Researcher: The target is an ImmA/IrrE family metallo-endopeptidase from a Clostridiales bacterium: MIDNERILALCELSNDLLFGKIPEDKISYYIDSSLAAGRAAAKEYAGMDIKELYHSNNIQIEYQKEHKGSFGVMLRGQAVMGKDETKVELYSSSIESLANNSYIYGSAPISYDLALNIHLAHEFFHFLEYKSINFVSDQLDTVVIMKIFALQRRAHIKRCSEIAAHGFAKELLQLQYLPNLYDYAYLINTGKMTDTDLTDMMSRMESILG

The starting design is a 78-residue minibinder: MTYRRLTFVAEDPNIVGVEVVVDDDDDDDDDVKKRIKKYLKKAIKIARKIAKKSKKKRPGALEFPFDGSIRIRIILFR

Structure prediction before any mutation:
Amino acid sequence: MIDNERILALCELSNDLLFGKIPEDKISYYIDSSLAAGRAAAKEYAGMDIKELYHSNNIQIEYQKEHKGSFGVMLRGQAVMGKDETKVELYSSSIESLANNSYIYGSAPISYDLALNIHLAHEFFHFLEYKSINFVSDQLDTVVIMKIFALQRRAHIKRCSEIAAHGFAKELLQLQYLPNLYDYAYLINTGKMTDTDLTDMMSRMESILG
Amino acid sequence: MTYRRLTFVAEDPNIVGVEVVVDDDDDDDDDVKKRIKKYLKKAIKIARKIAKKSKKKRPGALEFPFDGSIRIRIILFR
Repeated sequence: MIDNERILALCELSNDLLFGKIPEDKISYYIDSSLAAGRAAAKEYAGMDIKELYHSNNIQIEYQKEHKGSFGVMLRGQAVMGKDETKVELYSSSIESLANNSYIYGSAPISYDLALNIHLAHEFFHFLEYKSINFVSDQLDTVVIMKIFALQRRAHIKRCSEIAAHGFAKELLQLQYLPNLYDYAYLINTGKMTDTDLTDMMSRMESILG
Repeated sequence: MTYRRLTFVAEDPNIVGVEVVVDDDDDDDDDVKKRIKKYLKKAIKIARKIAKKSKKKRPGALEFPFDGSIRIRIILFR
């Protein structure tokens, strides 16, 4: 159940504003297409170090030592894709906190370096999307959000690009789990979510997939 | 043109994720950061009020278009 990447991808899809507009028989289409796109993109870089990929693509990595949390959130990082500069800023304290709280299902926590590389791989996929002006969400079918007489308003499912980024990171780094699992692990281990909350959510998603 | 993507670690039990996307090519970096801080404060306050409602009757995600260049998305635990 929890090591099923399709269930975790559906968890991510369920975070889309338009999740309720997705026909039930199209859910597998969105998750499988998004995961496949991320995996295919990662295979171009198989065996390569993600920090080397940043260097060869002129993406600067800037490490910030401290960032004080505000308003009940703590900045993990920032990607900037500008005319003169492309960079990813990282807050080491946030990455370290994620790594220290990544244990789940009896496993040891992942290392700081692995947590860092997961974040870098995720943002690298979005860099590829931005550079090519080819977002996964824009390449997949739209859903009807409103009908106006004989006309239909349609929209793309934006979380599909996030699912693809998770799939990219998983394939590039040869991870056991789709890496959004570690965000749920963090919430559980910091007392913001219960094990039962995660299990119940995953059971609902498994039921949707049938 | 400058594209920014900020990701956050949530510290609220009802907020699973926070993302900020900025698509703006002409603003001073300090001005953008100040606007993000201002809008994020407002968005989190609203999200916390909505999160107090029944999980069955609240949305799973909220999007806040404070101005044309800054979008804030807050993902609520369902």

How does it sit?

Modeller: Its first strand pairs with the target's backbone from Met74 to Met81, and binder Arg5 forms salt bridges with target Glu123 and Glu162. Its helix covers target Phe71, while later strands reach target Asn15, Leu17 and Met193. All structures and binding effects here come from computed interfaces, not measurements.

Researcher: Do A10S and V16I together improve or spoil binding?

Modeller: They improve predicted binding, making this candidate the working design. On the binder's second strand, Ile16 rests against target Leu187, which valine only grazed. Binder Ser10, like the alanine, makes little contact. The added hydrophobic reach may explain the gain, though neither change is isolated.

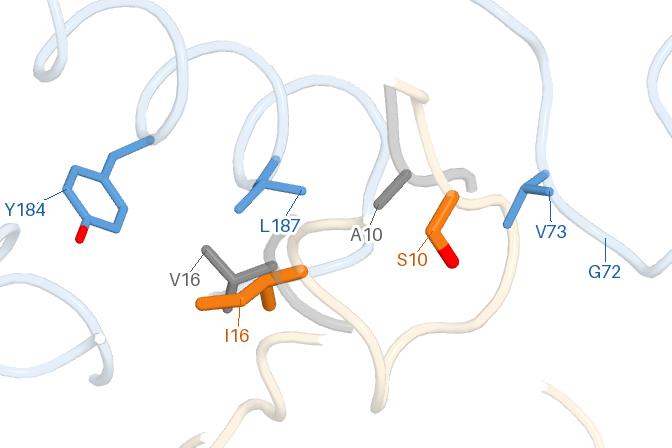
A10S and V16I near target Gly72, Val73 and Leu187, with old side chains gray, new ones orange and target residues blue. These views use one predicted model apiece and draw its polar contacts as dashes; only those that persist from model to model count as bonds in the text.

Researcher: Tighter or looser after E11Y?

Modeller: Neither, in the prediction, so glutamate stays. In this binder loop, tyrosine keeps the backbone hydrogen bond to target Gly72 and adds contacts with target Gly69 and Val73, without evident benefit.

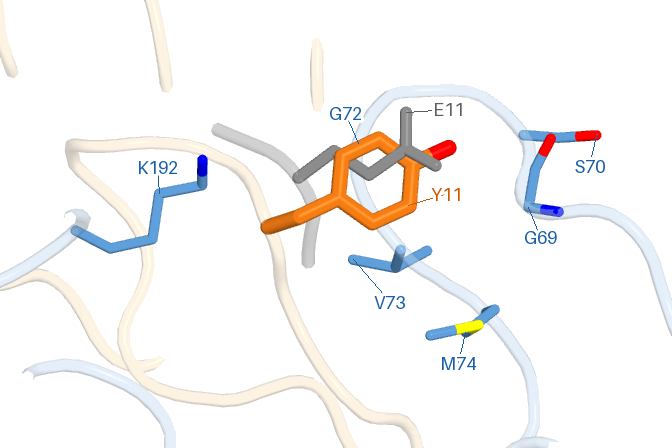
E11Y beside target Gly69, Gly72 and Val73.

Researcher: Does binding rise after R73H?

Modeller: Yes, predicted binding rises, and the change is kept. On the binder's fourth strand, Arg73 sat near target Arg159. Histidine probably eases that repulsion between positive charges, and it hydrogen-bonds to the backbone of target Asn15.

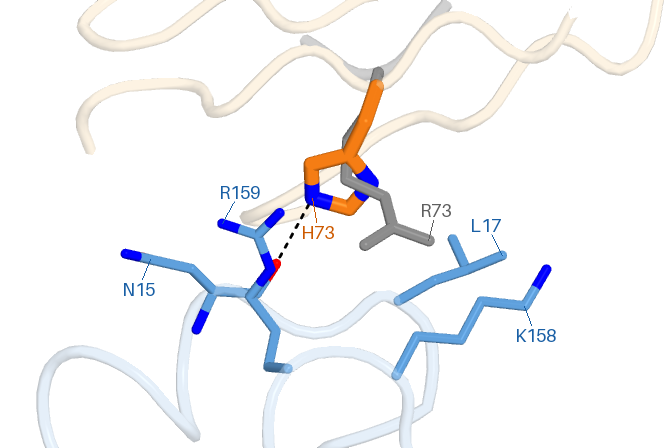
R73H near target Asn15 and Arg159.

Researcher: Does E63Y tend to help or spoil binding?

Modeller: It spoils modelled binding and is dropped. The third-strand tyrosine lies against target Leu17, which glutamate hardly reached, but binder His73 loses its hydrogen bond to target Asn15. That loss may outweigh the new packing.

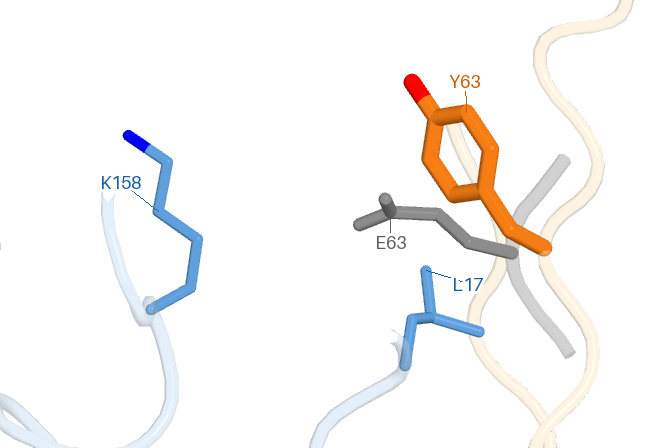
E63Y beside target Leu17 and Lys158.

Researcher: Tighter or looser with R5L and I44V?

Modeller: Looser, by prediction, so neither is kept. Binder Leu5 preserves the backbone pairing with target Ala79 but cannot form arginine's salt bridges, and it leaves target His126. In the binder's helix, the shorter Val44 only brushes target Phe71. The lost charge seems the likelier cause.

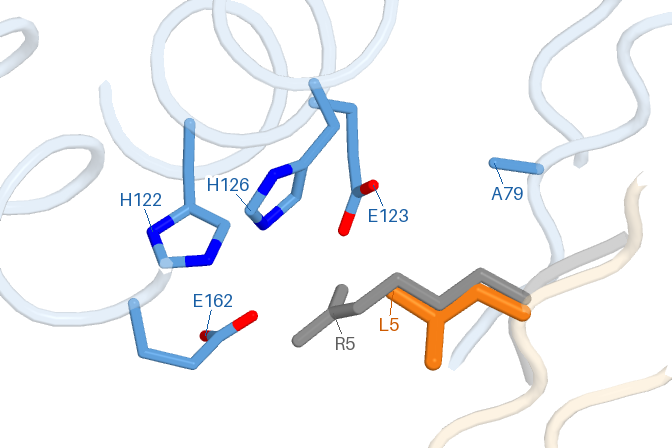
R5L near target Glu123, His126 and Glu162.

Researcher: Does binding rise when R5L comes with E19N and L62M?

Modeller: No, computed binding falls, and the working design stands. Binder Leu5 touches target His126 this time, but the salt bridges are again missing. On the second strand, binder Asn19 trades a salt bridge with target Arg159 for a hydrogen bond. Binder position 62, on the third, goes from marginal contact to nothing steady. Lost charge pairing is again the suspect.

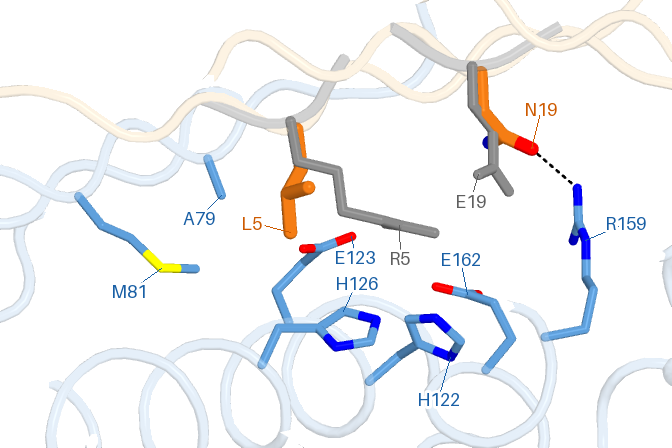
R5L and E19N near target Glu123, Arg159 and Glu162.

Researcher: Do L6N, I16S and F77L improve binding or spoil it?

Modeller: They are predicted to spoil it badly and are discarded. Binder Leu6 lay against target Leu75 and Gln78, Ile16 against target Leu187, and Phe77 against target Met193 and Asp197. Polar or smaller replacements plausibly weaken that packing, but the candidate cannot be placed reliably, so its contacts are unknown.

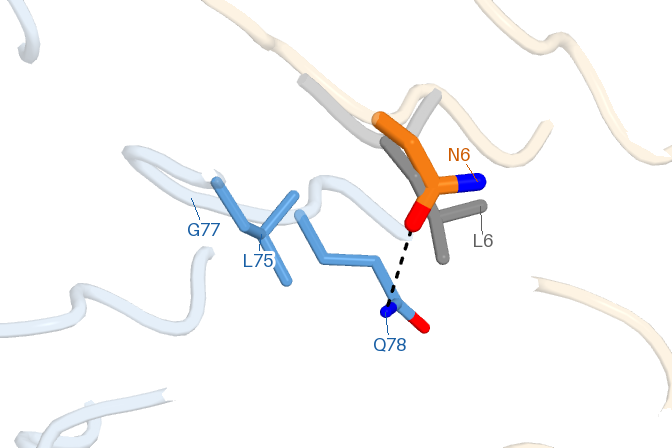
L6N with target Leu75, Gly77 and Gln78.

Researcher: Tighter or looser after F8Y?

Modeller: Neither, as modelled, so phenylalanine stays. On the binder's first strand, either ring covers target Val73, Met74 and Leu75, and the hydroxyl gains no hydrogen bond to the target.

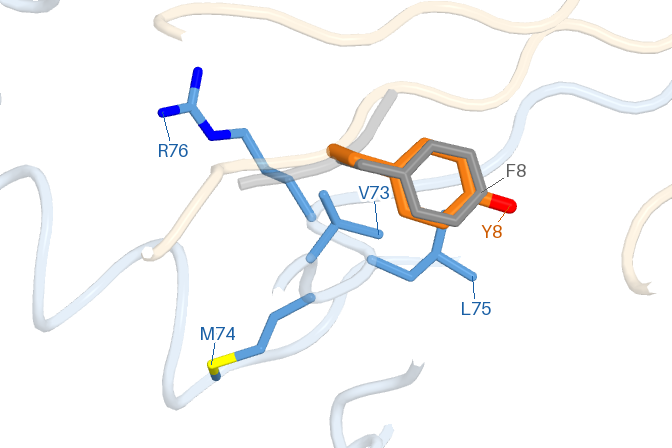
F8Y beside target Val73, Met74 and Leu75.

Researcher: Does binding rise with M1P, R5K and L6G?

Modeller: No, predicted binding falls sharply, and none is kept. Binder Lys5 retains the salt bridge to target Glu162 but not Glu123. Binder Gly6 gives up leucine's packing and may make the strand too flexible. A new backbone hydrogen bond from the binder's terminal Pro1 to target Tyr130 apparently cannot compensate.

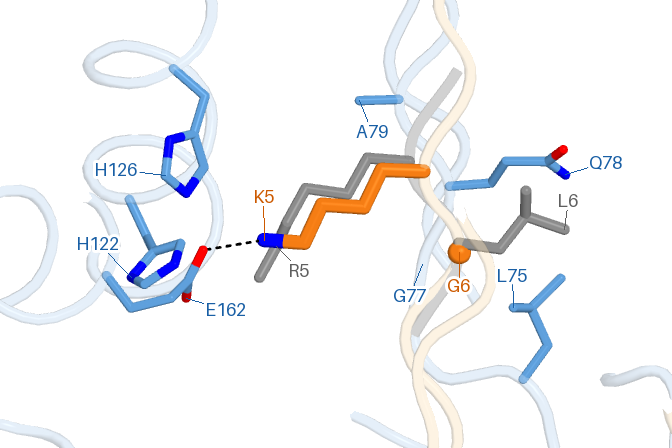
R5K and L6G near target Leu75, Gln78, His126 and Glu162.

Researcher: Do T7V and I44V improve or spoil binding?

Modeller: They seem to do neither in the prediction, and are left out. Binder position 7 bonds to target Arg76 and Gly77 through its backbone, which valine preserves. Binder Val44 again draws away from target Phe71, suggesting that R5L caused the loss when it accompanied I44V.

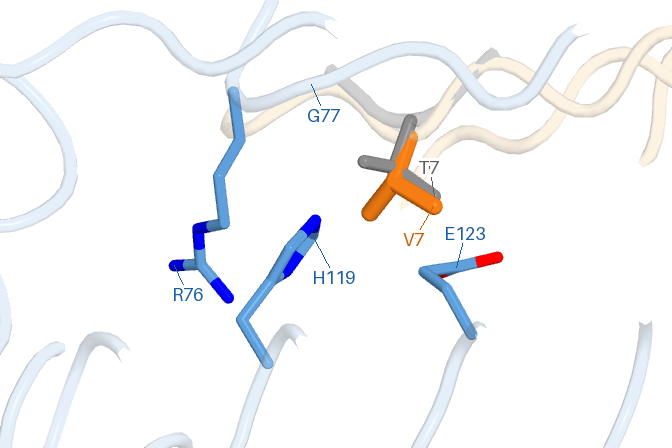
T7V beside target Arg76 and Gly77.

Researcher: Tighter or looser after R4S, K37P and I75V?

Modeller: Much looser, as computed, so all are dropped. Binder Ser4 loses arginine's hydrogen bond to target Gln78 and most contact with target Val80. Binder Pro37 leaves target Phe71 and may disrupt its own helix, while binder Val75 meets target Leu17 instead of Asn15. The whole binder shifts, making blame hard to assign.

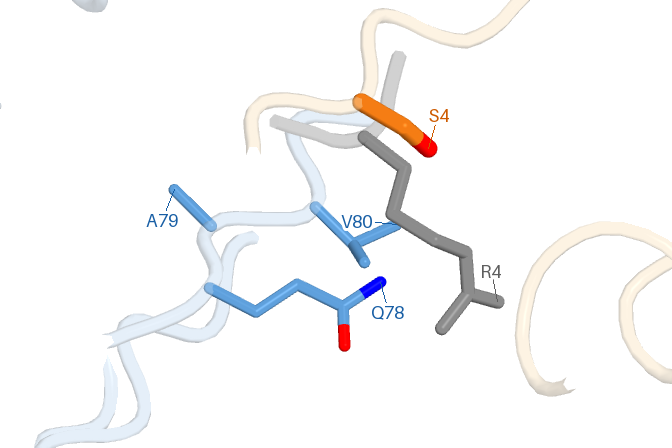
R4S near target Gln78, Ala79 and Val80.

Researcher: Does binding rise after P13W?

Modeller: No, it is predicted to fall, so proline stays. Tryptophan keeps the contact with target Lys192 and adds target Gly191, which doesn't explain the decline. Proline's rigidity may help shape this binder loop.

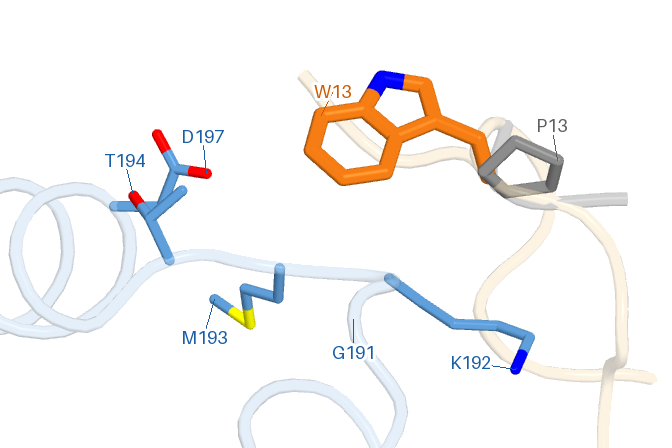
P13W beside target Gly191 and Lys192.

Researcher: Does P59K tend to improve or spoil binding?

Modeller: It improves predicted binding and joins the working design. On the binder's third strand, proline had no consistent contact. Lysine hydrogen-bonds to target Ser14, Asn15, Tyr184 and the Cys11 backbone, and lies along target Met201. A long chain ending in a hydrogen-bond donor seems well suited to this polar site. Binder Asp12 and Ile15 also gain backbone hydrogen bonds to target Lys192.

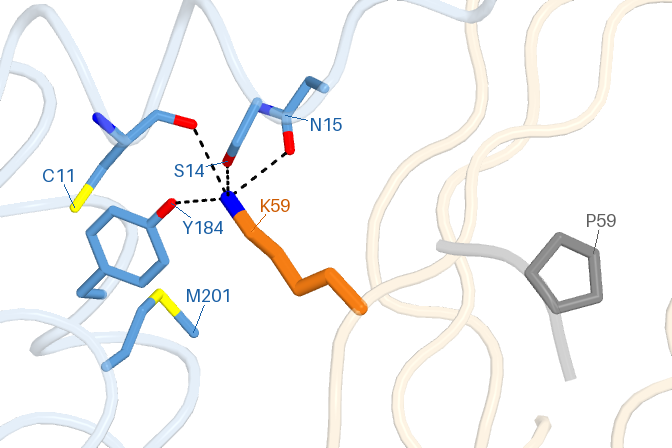
P59K near target Cys11, Ser14, Asn15, Tyr184 and Met201, with the old binder laid onto the new pose.

Researcher: With binder Lys59 in place, is binding tighter or looser after F8Y?

Modeller: Again neither, by prediction, and phenylalanine remains. Both rings meet the same target stretch, Val73 to Leu75.

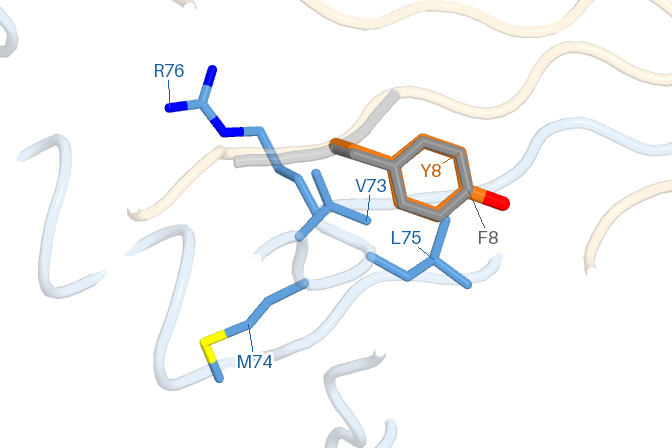
F8Y with target Val73, Met74 and Leu75.

Researcher: Does binding rise with F8W, V9W and V18E?

Modeller: No, modelled binding drops steeply, and the working design is unchanged. Binder Phe8 covered target Val73 to Leu75, Val9 paired with target Met74, and Val18 grazed target Val73. Adjacent tryptophans could crowd the paired strand, and glutamate may put charge in a nonpolar spot, but there is no dependable placement to confirm either idea.

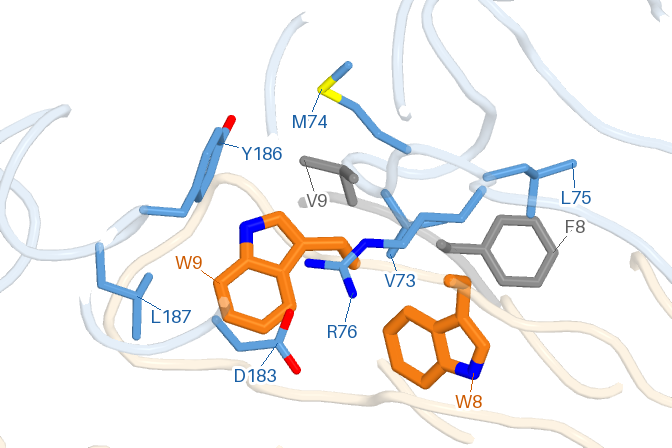
F8W and V9W with target Val73, Met74, Leu75 and Arg76.

Researcher: Do T2K, E11D and D23I improve or spoil binding?

Modeller: They improve computed binding, and all are kept. Where threonine made only glancing contact, binder Lys2 pairs with the backbone of target Met81 and rests on target Tyr130. On the second strand, binder Ile23 meets target Tyr130 and Phe135, an aromatic surface that aspartate did not engage. Binder Asp11 keeps glutamate's contacts with target Gly72. The gain probably arises around target Tyr130, though no single change can be credited.

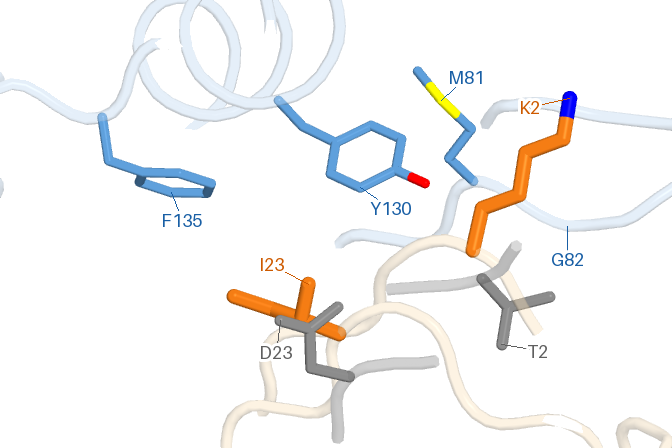
T2K and D23I near target Met81, Tyr130 and Phe135.

Researcher: Which design is best overall?

Modeller: That candidate, which carries T2K, A10S, E11D, V16I, D23I, P59K and R73H. It is predicted to bind far better than the start, with a confidently modelled interface: MKYRRLTFVSDDPNIIGVEVVVIDDDDDDDDVKKRIKKYLKKAIKIARKIAKKSKKKRKGALEFPFDGSIRIHIILFR

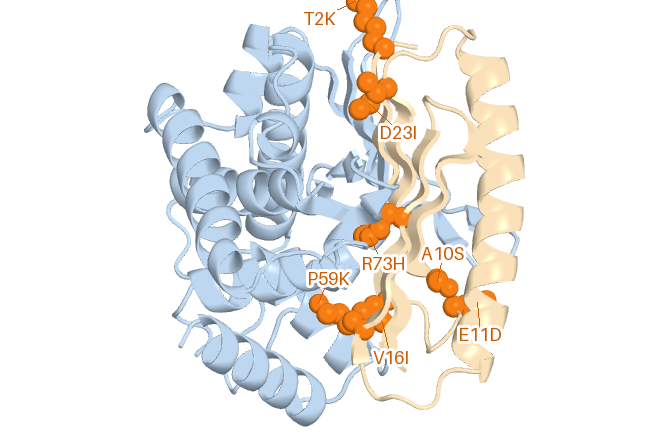
The final complex, with the target pale blue, the binder pale orange and side chains that differ from the start as orange spheres.

Researcher: What does this target want from a binder?

Modeller: The predictions favor a strand paired along target Met74 to Met81, carrying Arg5 for the target's Glu123 and Glu162, Leu6 for its Leu75, and phenylalanine or tyrosine at position 8. Elsewhere they favor binder Lys59 in the polar site by target Ser14, and histidine over arginine at binder position 73, near target Arg159. Hydrophobic binder residues at 16 and 23 also look useful, though that evidence, as for Leu6, comes from combined changes.

They argue against removing the binder's Arg5 charge, or placing tryptophan at 13 or tyrosine at 63. Combinations that strip or crowd the first strand's side chains fare worst, and extra contacts alone do not ensure better predicted binding.